# Designing a minibinder against 6-carboxy-5,6,7,8-tetrahydropterin synthase

The target is bacterial 6-carboxy-5,6,7,8-tetrahydropterin synthase, or one domain of it: MFDISVEGTFSAAHQVKGYPGDCADIHGHTYRISIKVRTNNLNKLGMAMDFRRVKKELNKILKKLDHTTLNKLPFFKKHNATAEWVAVYIYNEMKKKIKAITSVTVWEGPDNTVTYYEA

The starting binder has 94 residues: HRVTEREKRRNRRTHRRVREQIRRYYPEFRRQGFEVFVDDEEGEVIVVRVFRANFRRQTMRLVDEFVLRYRDFGNDVDRMVRDILRRVRRVINR

The two are predicted to dock like this:
């Protein structure tokens, strides 16, 4: 079995409503994303997966999030825009295109990560 | 004044075009330490937010916010882009 990883980034903002100072409480972050794909198949060149295809699909998803206020997207009207729910969102969108996806890891800032796994 | 659903659809198309044009300037803003977000509010207005970035901490702080009404510009993408750039650059150059 082989695990392959591709990475991307996006910058987004989110608002917290109903908390003291909520009119002034819009916060922005740059998120680093890593996704993992698992396969035991190699092509004739000895490569497990075309990284370019996986990266292209990831970048399409991240472009929709990039430079947006997450709270305005339908998914994030239902779920707080936490690193956990960002990971779930990206996983669900990638799964539609890349069935072999196994996890999504989200950095929120330089030191903190959340990883969402297929159950 | 109430914006109709047909007008909202037109406005959201205008927003996408404005945002695509402004996206071309993200590298310039970033080099000067800023991030600029161009959001649509329910098909009624564009809200532009200017953030000062802290690249080490991967955070950004809101430093200015302004609104463009589609009707005031007749949905003219080029006019809206020029107005946004002028106002953003004024903030950056303070």

At one side of the site, a binder strand pairs through backbone hydrogen bonds with target Gly28 and Thr30, near target Ser11, Ala12, Ala13 and Ile26. At the other, the binder's first helix and first strand meet the target loop from Asp66 to Thr69, flanked by Lys63 and Lys72.

Nothing here is measured: all structures and effects on binding are a model's predictions. Each variant is made from, and compared with, the best design so far, called the baseline.

1. What does Asp39→Glu do in the binder's first strand? Result: predicted binding is greatly improved. Aspartate hydrogen-bonds to target Thr69. Glutamate keeps that bond, adds another to the Thr69 backbone and lies against target Thr68 and Thr69. The charge is the same, so the extra methylene probably supplies the reach to fit this loop. This variant becomes the baseline.

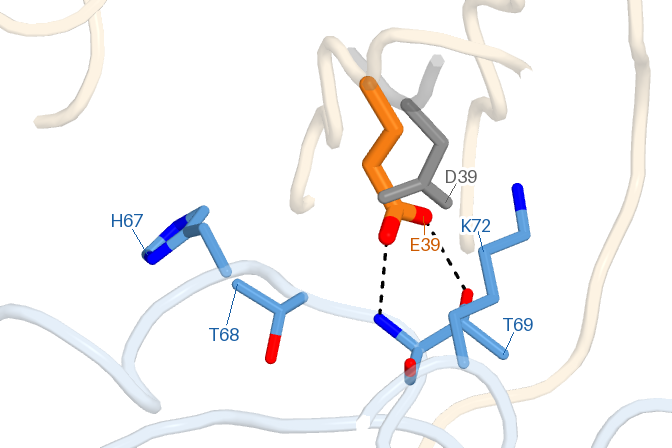
Asp39→Glu, with the old side chain gray, the new one orange, and target His67, Thr68, Thr69 and Lys72 blue. Only one of the repeated predictions is pictured each time, with dashes for its possible hydrogen bonds; the text follows the consensus of the predictions, so the two can differ.

2. How does Gln58→Gly fare in the third strand? Result: predicted binding is essentially unchanged. Contact with target Gly109 disappears, but the backbone hydrogen bond to target Thr30 needs no side chain and survives. The baseline keeps Gln58.

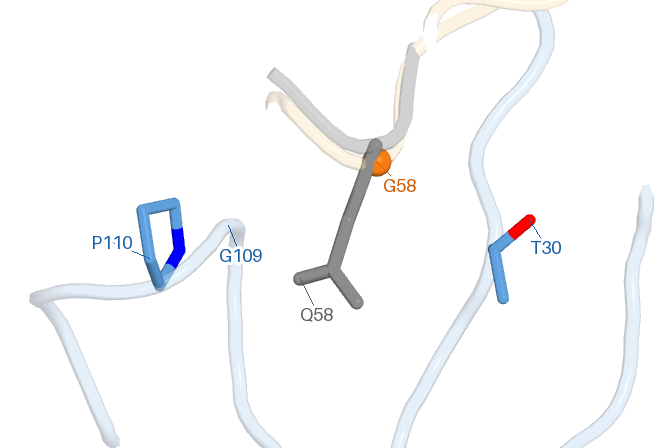
Gln58→Gly beside target Thr30, Gly109 and Pro110.

3. What follows from Tyr26→Trp/Met60→Phe, in the first helix and third strand? Result: the pair is expected to enhance affinity. Either ring at binder position 26 rests on target His67. Phe60 keeps methionine's backbone bond to target Gly28 and its packing against Gly28 and His29, while also reaching target Ser11 and Ala12. That wider coverage may explain the gain, though this variant cannot separate the mutations. Both enter the baseline.

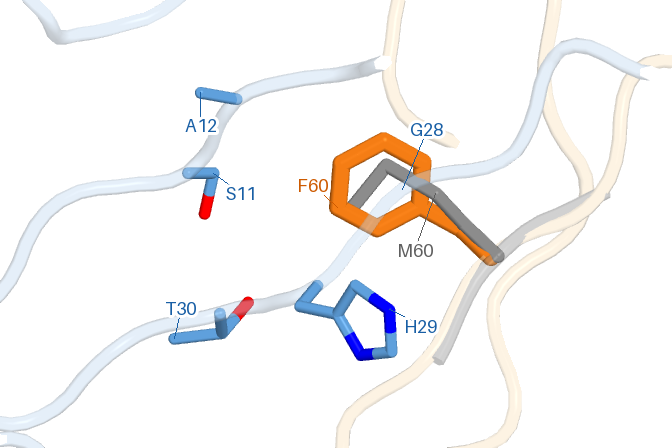
Met60→Phe among target Ser11, Ala12, Gly28, His29 and Thr30.

4. What happens when Phe60→Tyr adds a hydroxyl to the ring? Result: the variant is predicted to bind worse. Tyrosine hydrogen-bonds to target Ser11 and Thr30 but gives up packing on Ala12, and binder Arg19 loses its bond to the target His67 backbone. The new bonds may not repay the cost of stripping water from the hydroxyl. Phe60 stays.

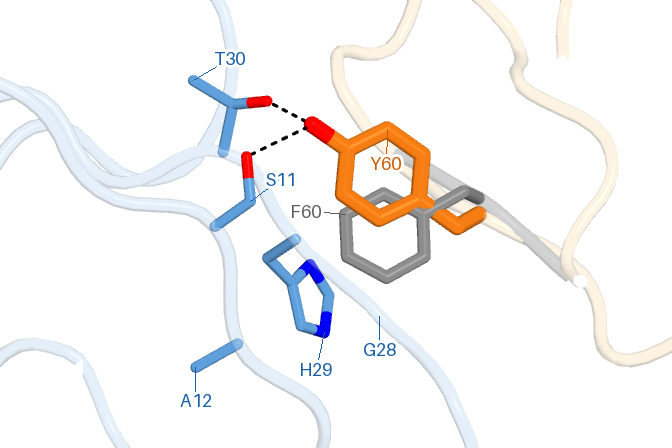
Phe60→Tyr with target Ser11, Ala12, Gly28, His29 and Thr30.

5. How does His15→Ala/Trp26→Asn/Phe37→Ile/Thr59→Ser compare? Result: the combination is predicted to be advantageous. In the first strand, Ile37 retains contact with target Ala13, His67 and Thr68 but leaves Ala12, while binder Asn26 still meets His67. Before and after, position 15 has no lasting target contact and position 59 only grazes the surface. Elsewhere, binder Arg30 gains a hydrogen bond to target Ser11, and binder Phe51 reaches target His27. The interface may settle differently, but no single mutation can take the credit. All four are carried forward.

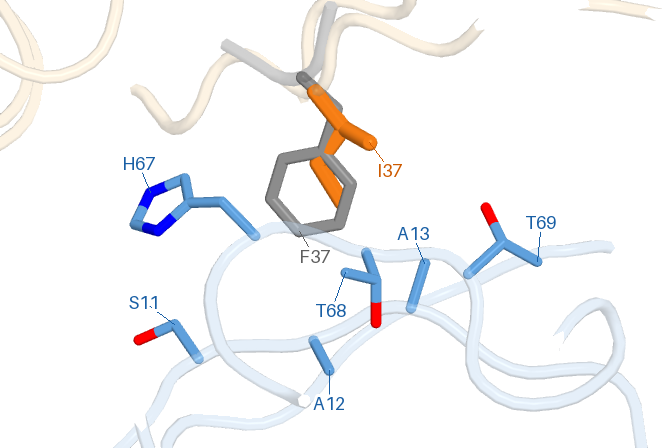
Phe37→Ile near target Ala12, Ala13, His67 and Thr68.

6. What is the effect of Arg23→Tyr/Phe60→Glu? Result: predicted binding is sharply reduced. In the baseline, Arg23 in the first helix lies against target Lys63 and forms a salt bridge with target Asp66. The variant cannot be placed reliably, so its contacts are unknown. Removing that bridge and putting a charge where the phenyl ring sits are both plausible costs. The baseline stands.

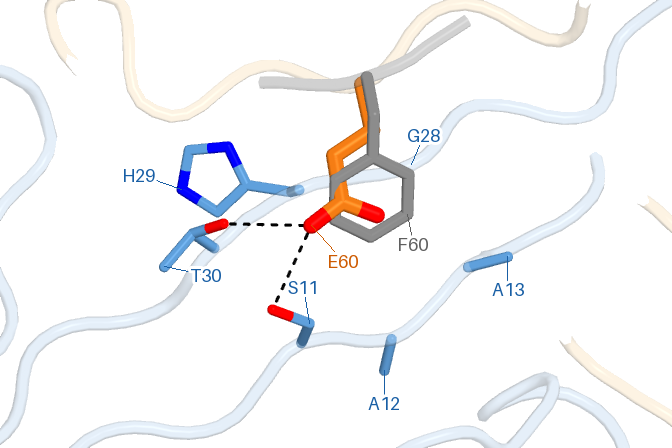
Phe60→Glu with target Ser11, Ala12, Gly28 and His29.

7. What about Arg23→Leu/Glu35→Ile/Phe51→Leu/Phe60→Ile, spanning the first helix and three strands? Result: the set is predicted to be very damaging. Leu23 and Ile35 touch target His67, but the salt bridge to target Asp66 and Glu35's hydrogen bond to His67 are gone. Leu51 loses the ring's packing against target Ala13 and His27, and Ile60 falls short of target Ser11 and Ala12. Hydrophobicity alone seems insufficient, and none of these mutations is kept.

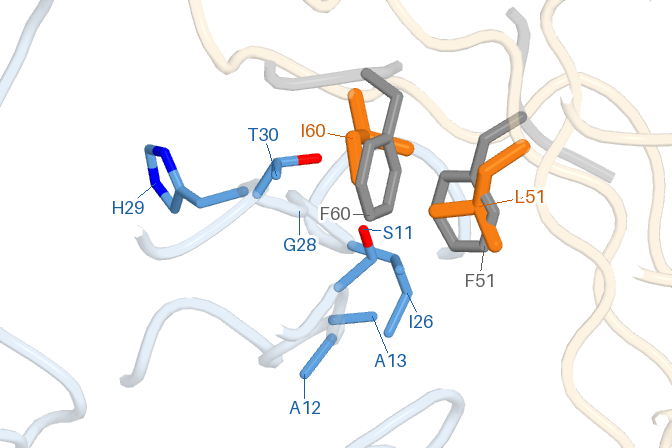
Phe60→Ile/Phe51→Leu near target Ser11, Ala12, Ala13, Ile26 and Gly28.

8. Where does Phe60→Ser leave the design? Result: it is expected to reduce affinity. Serine preserves the backbone bond and packing at target Gly28 but no longer covers target Ser11, Ala12 or His29. Binder Arg30 and Phe51 also lose their respective contacts with target Ser11 and His27. Strand pairing apparently supplies only part of this position's value, and Phe60 remains.

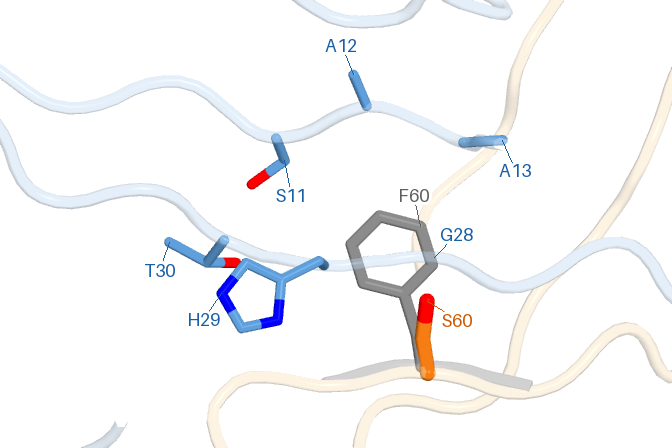
Phe60→Ser beside target Ser11, Ala12, Gly28 and His29.

9. How does the binder respond to Arg23→Tyr/Arg30→Lys/Ile37→Ala/Phe51→Asn? Result: it is predicted to bind far worse. No dependable arrangement of the complex emerges. The mutations alter the binder's polar partners for target Asp66 and Ser11 and shrink the hydrophobic side chains around target Ala13. Any of these could matter, and the baseline is retained.

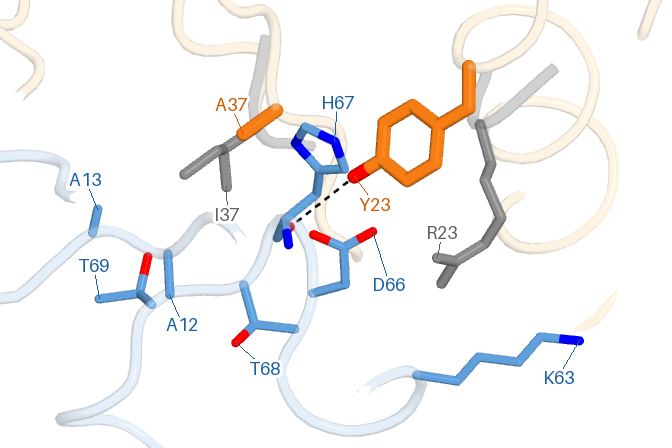
Ile37→Ala/Arg23→Tyr with target Ala13, Lys63, Asp66, His67 and Thr68.

10. What does Phe60→Gln bring? Result: predicted binding is greatly reduced. Glutamine holds on to target Gly28 and His29 and, like tyrosine, hydrogen-bonds to target Ser11 and Thr30. However, it lacks the ring's packing on Ser11 and Ala12, and binder Arg30 lets go of Ser11. A flexible amide probably pays more to leave water than it recovers here. The mutation is dropped.

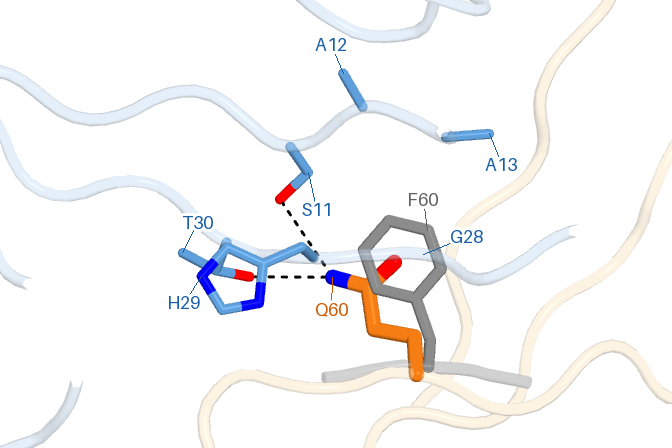
Phe60→Gln among target Ser11, Ala12, Gly28, His29 and Thr30.

11. What comes of Arg23→Lys/Glu39→Asp/Glu41→Pro/Phe51→Met? Result: together they are predicted to be very harmful. Lys23 maintains the salt bridge to target Asp66. Pro41 loses the bridge to target Lys72, which Asp39 picks up while giving up part of the hydrogen bonding to target Thr69. Met51 trades target Ala13 for Ile26. Reversing the first mutation may contribute, as may placing proline, which has no backbone NH, in a strand. The baseline holds.

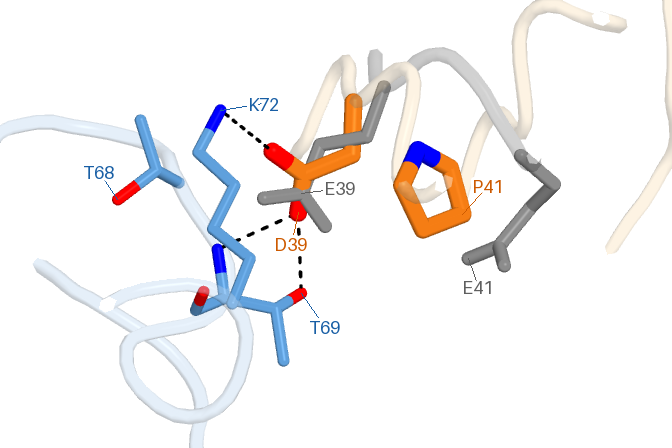
Glu39→Asp/Glu41→Pro beside target Thr68, Thr69 and Lys72.

12. What happens with Asn26→Trp alone? Result: the mutation is predicted to be tolerated, with no clear gain. Both side chains lie against target His67, so a large ring seems unnecessary here. This also suggests that the gain in variant 5 depends on its other mutations. Asn26 stays.

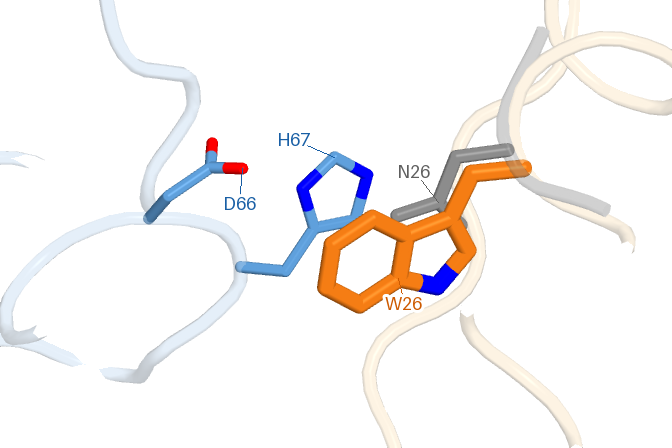
Asn26→Trp next to target Asp66 and His67.

13. How does Glu39→Thr/Phe51→Ser perform? Result: the pair is expected to reduce affinity substantially. Thr39 still hydrogen-bonds to target Thr69 but loses the bond to its backbone and the packing along that loop. Ser51 makes no lasting contact, whereas phenylalanine covers target Ala13 and His27. Both replacements may be too short, though their shares of the loss are unknown. Neither is adopted.

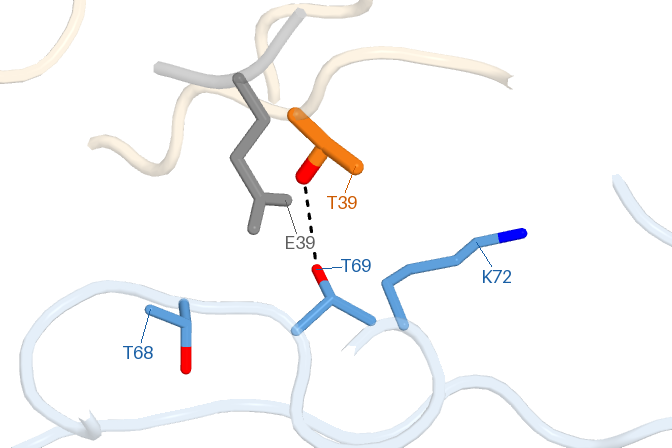
Glu39→Thr near target Thr68, Thr69 and Lys72.

14. What about Arg56→Val/Gln58→Ser, in a loop and the strand after it? Result: predicted binding is about unchanged. Either residue at position 56 only brushes target Pro110. Ser58 gives up packing against target Gly109 and Pro110 but retains the backbone bond to target Thr30. As in variant 2, the glutamine side chain looks dispensable. The baseline is left as it is.

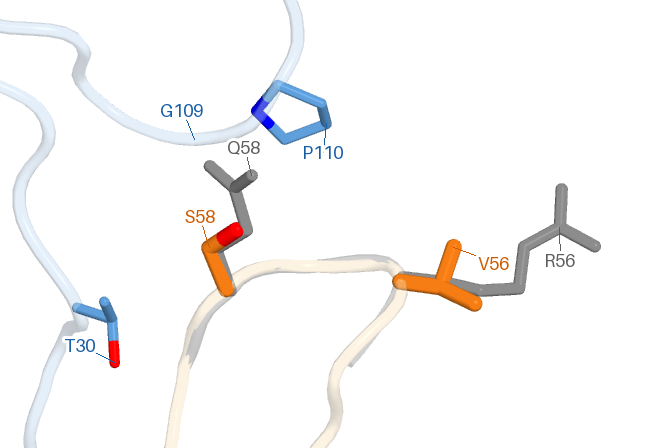
Gln58→Ser/Arg56→Val with target Thr30, Gly109 and Pro110.

15. What does Arg30→Leu/Glu35→Leu/Arg49→Glu/Leu62→Val do? Result: predicted binding is reduced. The new leucines exchange hydrogen bonds to target Ser11 and His67 for nonpolar contact in the same area. Glu49 and Val62 scarcely reach target Ile26, which their predecessors press against, and binder Gln58 loses its backbone bond to target Thr30. The added packing apparently fails to offset these losses, so the variant is set aside.

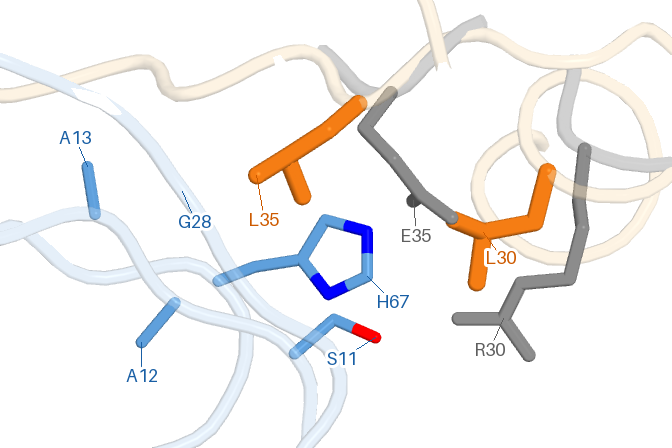
Glu35→Leu/Arg30→Leu near target Ser11, Ala12 and His67.

16. How does Glu39→Phe/Arg49→Lys/Phe60→Val/Leu62→Asp fare? Result: this variant is predicted to bind much worse. Its position on the target is too uncertain to read contacts from. Chemistry suggests several costs: Phe39 cannot make glutamate's side-chain bonds to target Thr69, Val60 offers less surface than a ring, and Asp62 would bring a charge toward target Ile26. Nothing is carried forward.

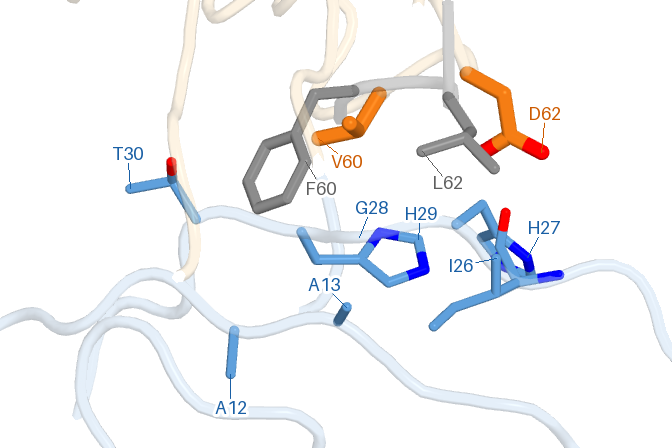
Phe60→Val/Leu62→Asp laid onto the baseline pose, with target Ala12, Ile26, Gly28 and His29.

17. What happens when Phe60→Met restores the starting residue? Result: the reversal is predicted to be harmful. Methionine keeps its backbone bond and packing at target Gly28 but lacks the ring's contacts with target Ser11, Ala12 and His29. This isolates the position and supports a role for phenylalanine in the gain of variant 3. Since both residues are nonpolar, shape probably matters. Phe60 is kept.

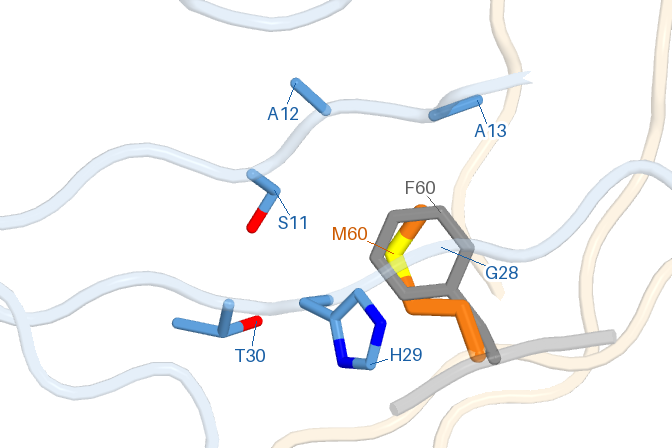
Phe60→Met among target Ser11, Ala12, Gly28 and His29.

18. What is the effect of Arg19→His in the first helix? Result: it is predicted to be harmless, without a clear benefit. Arginine hydrogen-bonds to the backbone of target His67, whereas histidine rests against that residue. The contacts may be comparable, or both minor. Arg19 remains.

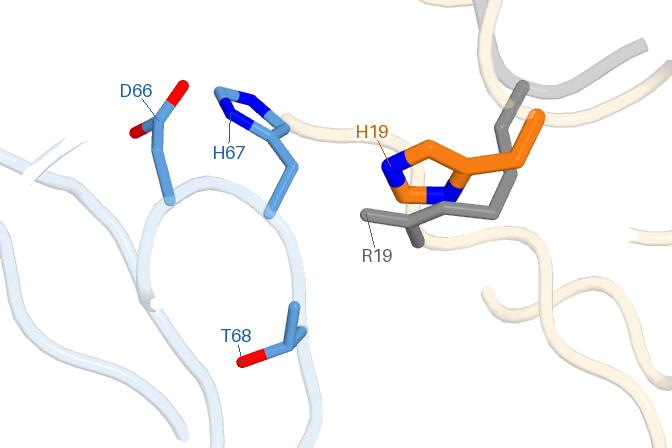
Arg19→His beside target Asp66, His67 and Thr68.

19. How does Phe60→Asn compare? Result: it is expected to reduce affinity greatly. Asparagine retains the contacts with target Gly28 and His29 and adds a hydrogen bond to target Thr30, but no longer covers target Ser11 and Ala12. The amide seems a poor exchange for the ring, although the contacts do not explain why both amides fare worse than serine. The baseline stands.

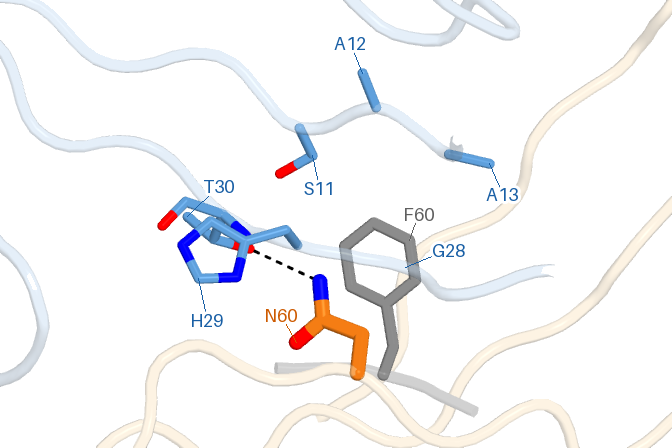
Phe60→Asn with target Ser11, Ala12, Gly28, His29 and Thr30.

The best design overall is variant 5, which has a confidently modelled interface and is predicted to bind far better than the start. It carries His15→Ala/Tyr26→Asn/Phe37→Ile/Asp39→Glu/Thr59→Ser/Met60→Phe: HRVTEREKRRNRRTARRVREQIRRYNPEFRRQGFEVIVEDEEGEVIVVRVFRANFRRQSFRLVDEFVLRYRDFGNDVDRMVRDILRRVRRVINR

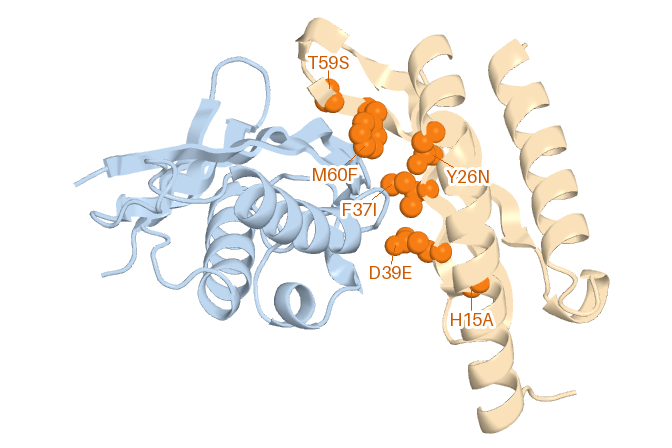
The final complex, with the target pale blue, the binder pale orange and side chains that differ from the start as orange spheres.

What does this target want from a binder? The predictions most clearly favor glutamate at binder position 39, long enough to lie along target Thr68 and hydrogen-bond to Thr69, and phenylalanine at position 60, spreading a nonpolar ring over target Ser11, Ala12, Gly28 and His29. That ring sits on a strand whose backbone pairs with target Gly28 and Thr30.

With less certainty, because the evidence comes from combined mutations, they favor hydrophobic Ile37 and Phe51 around target Ala13, and Arg49 and Leu62 against target Ile26. The same caution applies to keeping binder Arg23, Arg30, Glu35 and Glu41 as polar partners for target Asp66, Ser11, His67 and Lys72, respectively. Binder positions 19, 26, 56 and 58 appear more forgiving.

The predictions disfavor shortening Glu39, swapping several polar contacts for aliphatic ones while trimming nearby packing, and replacing Phe60 with a smaller or more polar residue, even one that gains hydrogen bonds.